# Mutations in a nanobody designed against MCEE

The target is the glyoxalase/bleomycin resistance protein/dioxygenase MCEE (epi).

Target sequence: MGAVDHVGIASESIESAMAFWEILGFVPLQTHVNDEQGVKIKMLESPGSPTRIELLEPLGPDTPVGRFISRRGAGIQQLAIRVENIEESIARLVESGVRMVDQRPANGTEGSRIAFVHPSSTGGVLVELVEHAD

Starting nanobody, numbered sequentially along the chain: EVQLVESGGGVVQPGGSLRLSCAASGFTFSDSDMSWVRQAPGKGPEWVSYILNDGLLLRYADSVKGRFTISRDNSKNTLYLQMNSLRPEDTALYYCAKPEGGPRDVDVDLSSQGTLVTVSS

Computed backbone of the complex, before any changes:
Amino acid sequence: MGAVDHVGIASESIESAMAFWEILGFVPLQTHVNDEQGVKIKMLESPGSPTRIELLEPLGPDTPVGRFISRRGAGIQQLAIRVENIEESIARLVESGVRMVDQRPANGTEGSRIAFVHPSSTGGVLVELVEHAD
Amino acid sequence: EVQLVESGGGVVQPGGSLRLSCAASGFTFSDSDMSWVRQAPGKGPEWVSYILNDGLLLRYADSVKGRFTISRDNSKNTLYLQMNSLRPEDTALYYCAKPEGGPRDVDVDLSSQGTLVTVSS
């Protein structure tokens, strides 16, 4: 049904966090800013890993990632699960009693579509479903 | 008893800004997602914005994206809405709500009076 697409990692600074991943052979992709969520995002990929690393730097302390860091420190903030058909995935989850933040897909990066699952249904993990454009 | 008390409304010219507050009591605020809903004169309620209980995810109606910012302070049991670049169509009575029926639930719980925002030249 799905595969881990990427792991979102909250960090005070993308620049300071990147060195470790580069040693392991991850290379940075383009940096994006999501003003709505108040976060700077840098995706890292490696030929040896089908799962990507997503570094998340808050644009301020009063933002989602800023609040995460304030409460828990830097660390894994979210998991993204790749799905083939996001509408079908949402429908199956809702039918099974899973609580969704997004009942319909929202726009993601690079033409992707996304939907967040409510953490009350995942044991407290912020889970993002992602359907890629291709 | 759940109580939500909105404040910060007023009269402002187009392009102006206002900051709304919602003081919450009678429930564990930090366990509850929160939303803002507005109702313009003669119209049905319209969902405006949503914030997860821990503040780790935000959502906005298309009509307010880029202009409004939702936030919360769980230590003060307070929800906020910063409204910038206000337009006449933002004129409405604004309510905070516990979105029991999902993030875009427009059901305003009952004891709230709302706070009036009027945007006019």

All structures and outcomes here are computed rather than measured, with each effect judged by comparing predicted interfaces.

## CDR3 and the strand after CDR2

The binder's P103 rests on the target's V101. What does P103A do to the starting design?

Prediction: The mutant is predicted to bind better and becomes the incumbent, the design on which further mutations are made. A103 keeps the packing and adds a backbone-to-backbone hydrogen bond with V101. Alanine has the amide hydrogen that proline lacks, which probably allows this pairing.

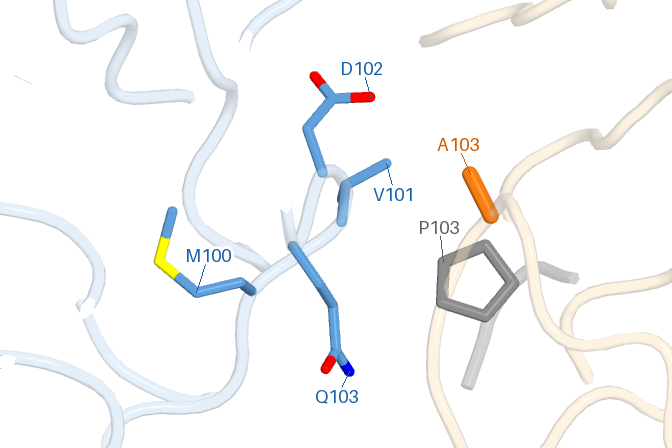
P103A, with the old side chain in gray, the new one in orange and target residues M100 to Q103 in blue. In every panel, a dashed line is a polar contact in that particular model; the text follows the consensus of the predictions, so the two can differ.

The binder's L58 touches target P64, and its backbone hydrogen-bonds to target Q37. How does L58V fare?

Prediction: A stronger binder is expected, and the incumbent now carries L58V too. V58 retains both contacts and also packs against Q37. A compact, beta-branched side chain may fit this spot more neatly.

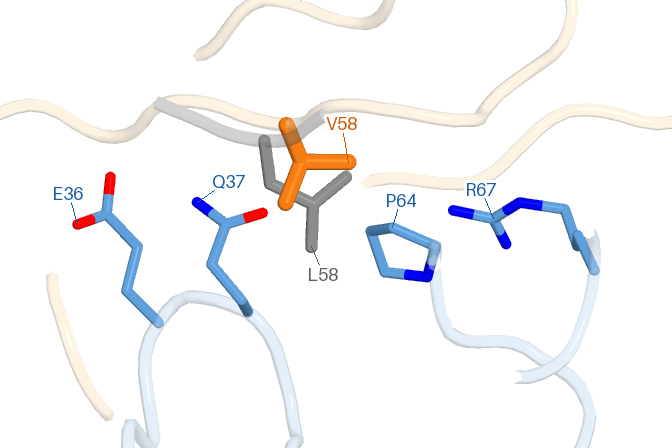
L58V beside target residues Q37 and P64.

The binder's G102 only grazes target M100, V101 and Q103. What happens with G102V?

Prediction: This mutant is predicted to bind far worse. V102 packs against Q103, but binder G101 loses its hydrogen bond to that residue, and binder R104 loses its contacts with target R104. The loop probably needs glycine's small size or backbone freedom.

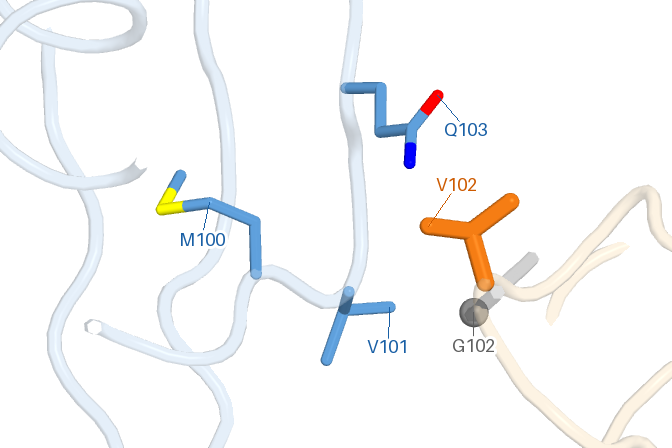
G102V near target residues M100, V101 and Q103.

The binder's R59 forms salt bridges with target E36 and D102 and lies against target F116. What follows from R59F?

Prediction: It is expected to be a weaker binder. The ring packs against target V101, D102 and F116, but the salt bridges vanish, as do the contacts between binder R104 and target R104. The packing apparently cannot replace the charge pairing.

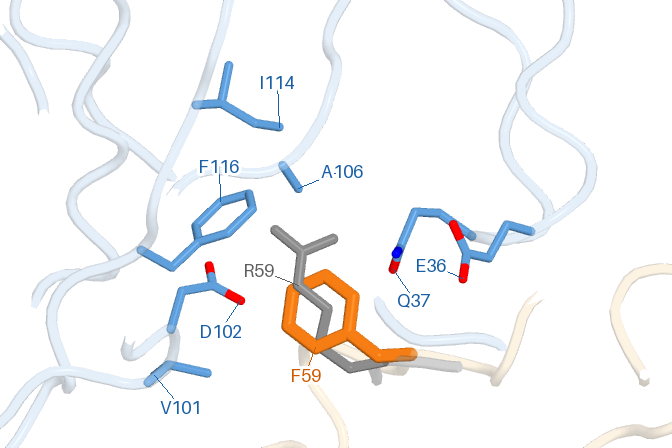
R59F among target residues E36, V101, D102 and F116.

The binder's G101 hydrogen-bonds through its backbone to target Q103. How does G101K compare?

Prediction: Predicted binding is about the same, so the incumbent stays. K101 keeps the backbone bond, and its side chain seems to find no partner.

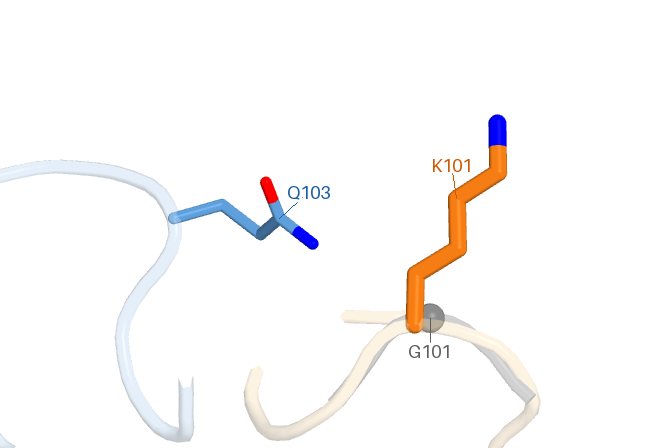
G101K next to target residue Q103.

## The CDR2 hairpin

The binder's Y50 leans on target V101. What is the effect of Y50K?

Prediction: A far weaker binder is expected. K50 scarcely reaches V101, and binder L52 trades its contact with target H118 for one with V101. Binder G101 and R104 also lose their hydrogen bonds to the target. A flexible, charged lysine is probably a poor substitute for an aromatic ring against a nonpolar valine.

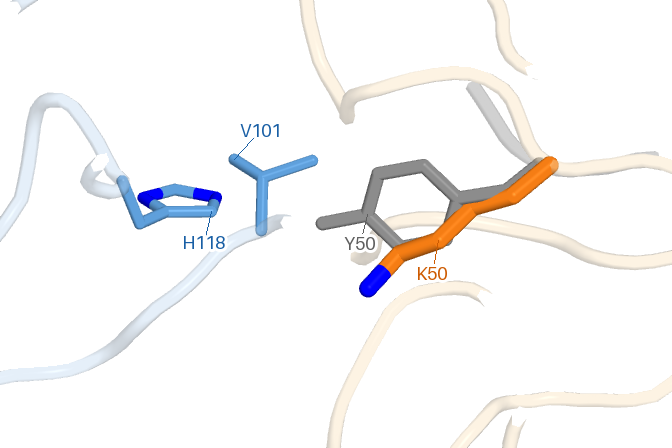
Y50K with target residues V101 and H118.

The binder's L57 nestles against target V101 and F116. How does L57N turn out?

Prediction: The mutant is predicted to bind far worse. Its placement on the target is too uncertain for new contacts to be described. A plausible explanation is that a polar amide cannot cover this hydrophobic patch as leucine does.

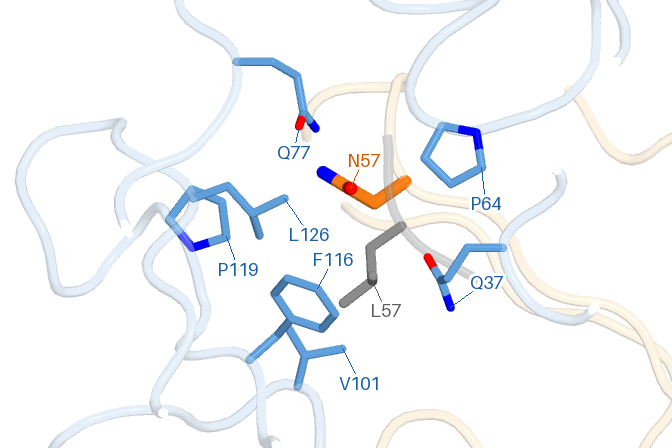
L57N and the target surface around V101, F116 and L126.

The backbone of binder D54 hydrogen-bonds to target R71. What does D54N change?

Prediction: This version is expected to be a weaker binder. The backbone bond survives, but binder L56 loses touch with target R67, and binder R104 with target R104. The direct contact does not explain the result, though the negative charge may be useful near target R71 and R72.

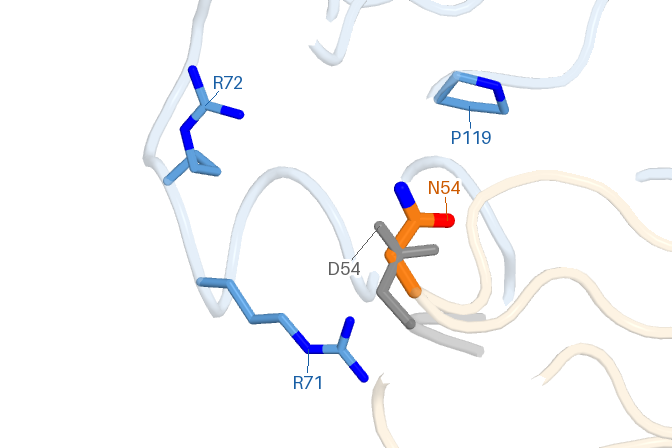
D54N near target residues R71, R72 and P119.

The binder's L56 sits against R67 and F68 on a target helix. What comes of L56F?

Prediction: It is predicted to bind better, and L56F joins the incumbent. F56 keeps those contacts, reaches target R71 and R72, and makes a backbone hydrogen bond to target Q77. Binder R104 also gains a hydrogen bond to the backbone of target P105. The flat ring likely covers more of the helix, whose arginines offer broad surfaces for packing.

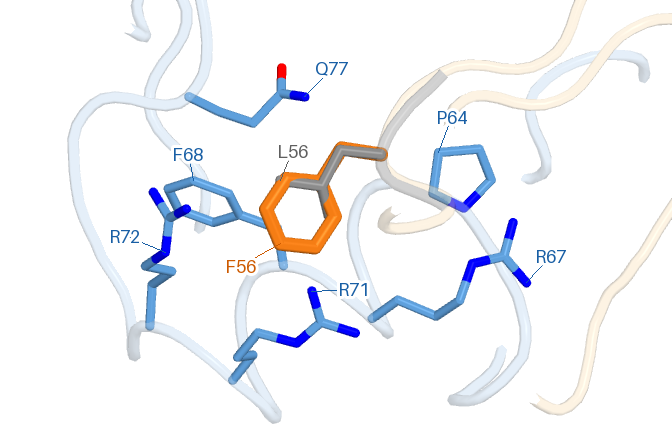
L56F beside target residues R67, F68, R71, R72 and Q77.

## CDR2 and its neighbours across the interface

In this incumbent, binder R59 packs against target V101 and F116 and forms a salt bridge with target D102. What does R59K do?

Prediction: Little change in binding is expected, and arginine stays. K59 keeps the salt bridge and the F116 contact. Binder V58 gains packing against target Q37, while binder R104 loses its packing on target R104 and its bond to P105. Either positive side chain seems to satisfy D102.

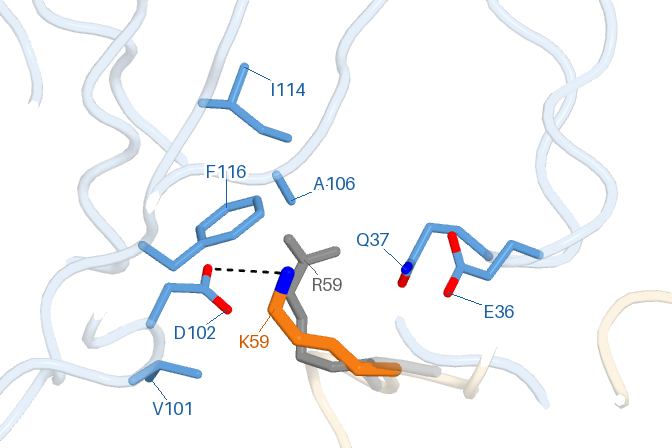
R59K with target residues V101, D102 and F116.

What if the same arginine, touching target V101, D102 and F116, undergoes R59N?

Prediction: The mutant is predicted to bind worse. N59 hydrogen-bonds to D102 but gives up the packing, and binder G101 and R104 lose contacts with target Q103 and R104, respectively. A short, neutral side chain probably makes a poorer partner for the aspartate.

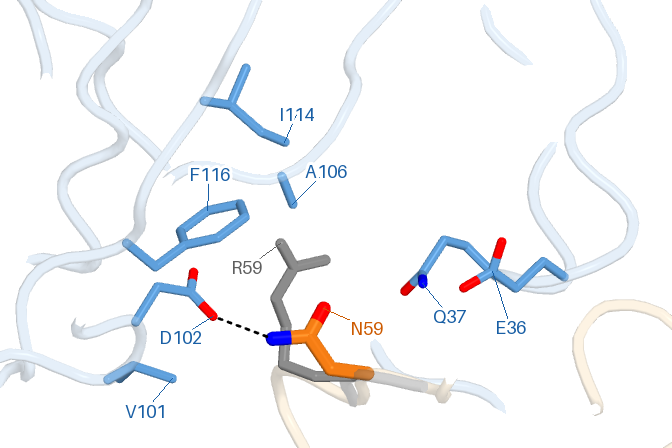
R59N near target residues V101, D102 and F116.

The binder's V58 touches target P64 and has a backbone hydrogen bond to target Q37. Where does V58I land?

Prediction: Its predicted binding is roughly level with that of the incumbent, which keeps valine. I58 preserves both contacts and adds packing against Q37, while binder R104 loses its bond to target P105. Both beta-branched residues appear to fit.

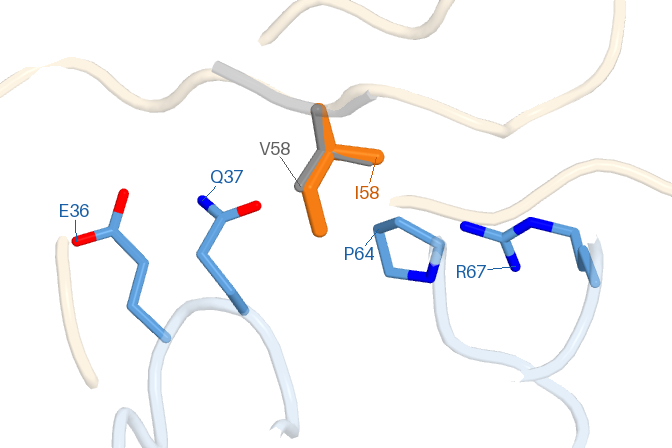
V58I beside target residues Q37 and P64.

Binder R59 pairs with target D102 and rests on target V101 and F116. How does R59L fare?

Prediction: It is expected to bind about equally well and is not carried forward. L59 only brushes V101 and D102, and the binder's hydrogen bonds to target Q103 and P105 are lost. However, binder R104 now packs against D102 and forms a salt bridge with it. This handover may explain why leucine is tolerated when phenylalanine and asparagine are not.

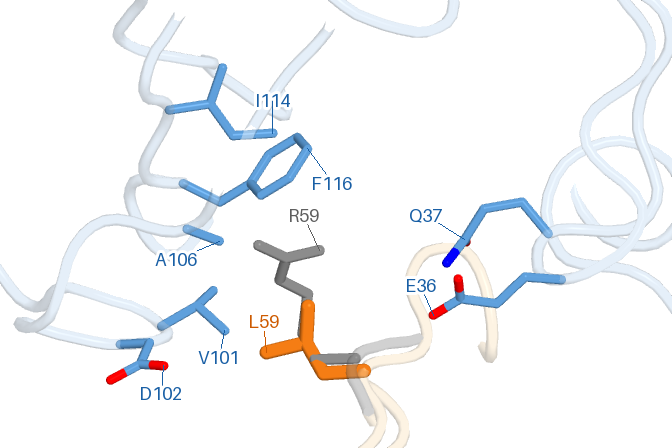
R59L among target residues V101, D102 and F116.

The binder's F56 contacts target R67, F68, R71 and R72, with a backbone bond to target Q77. What happens with F56W?

Prediction: A weaker binder is expected. W56 keeps all of these except the packing against R71, which now forms a salt bridge with binder D54. Binder R104 loses its packing on target R104 and its bond to P105. Tryptophan may be too bulky to lie along the helix as phenylalanine does.

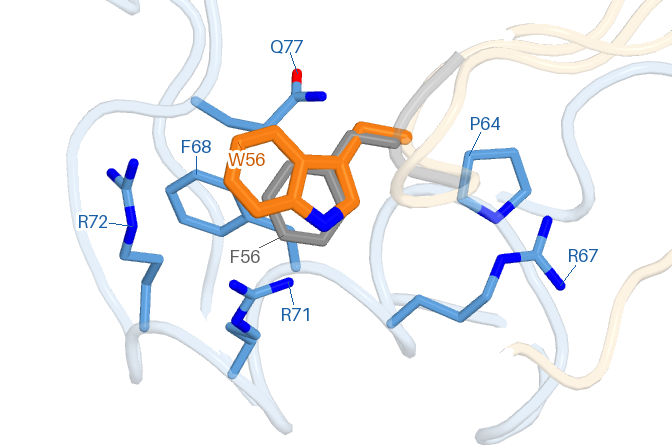
F56W with target residues R67, F68, R71, R72 and Q77.

Binder R104 packs against target R104, despite their like charges, and hydrogen-bonds to the backbone of target P105. What does R104D bring?

Prediction: Binding is predicted to be essentially unchanged, and the incumbent stands. D104 forms a salt bridge with target R104, but the arginine's packing and hydrogen bond disappear, and binder L52 loses contact with target H118. The gain and the losses may cancel.

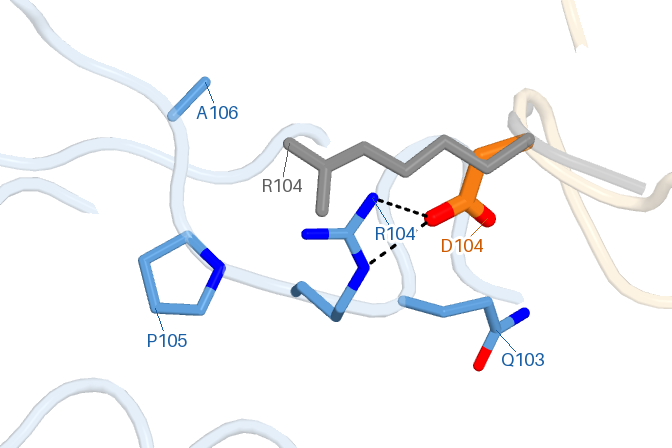
Binder mutation R104D beside target residues Q103, R104 and P105.

## The whole interface

The best design combines P103A, L58V and L56F, and is predicted to bind far better than the starting nanobody.

Final sequence: EVQLVESGGGVVQPGGSLRLSCAASGFTFSDSDMSWVRQAPGKGPEWVSYILNDGFLVRYADSVKGRFTISRDNSKNTLYLQMNSLRPEDTALYYCAKPEGGARDVDVDLSSQGTLVTVSS

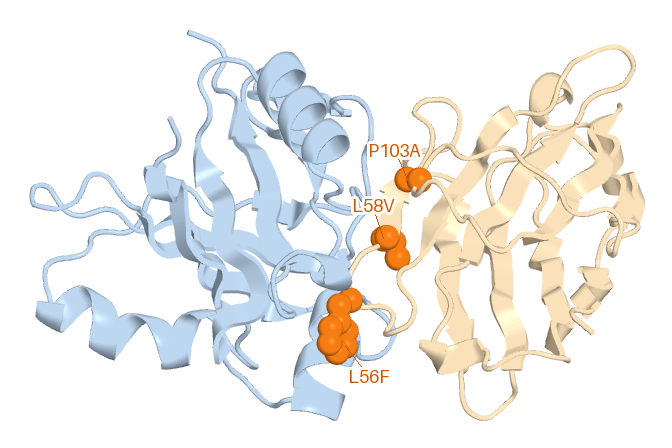
The final complex, with the target in pale blue, the binder in pale orange and the side chains that differ from the start as orange spheres.

What does this target want from a binder? The predictions favor hydrophobic packing at the center, with binder Y50 against target V101 and binder L57 against target V101, F116 and L126. At binder position 56, phenylalanine suits the target helix better than leucine or tryptophan, and at 58, valine or isoleucine fits beside target P64. Binder D33 pairs with target R99 and H118, and binder L52 covers H118 and P119, though neither position is varied here.

The predictions also favor a positive partner for target D102, supplied most directly by arginine or lysine at binder position 59. In the binder's CDR3, they prefer alanine to proline at 103 and glycine to valine at 102, while tolerating lysine at 101 and aspartate at 104. They argue against lysine at 50, asparagine at 57, removing the negative charge at 54, and leaving target D102 without a salt bridge.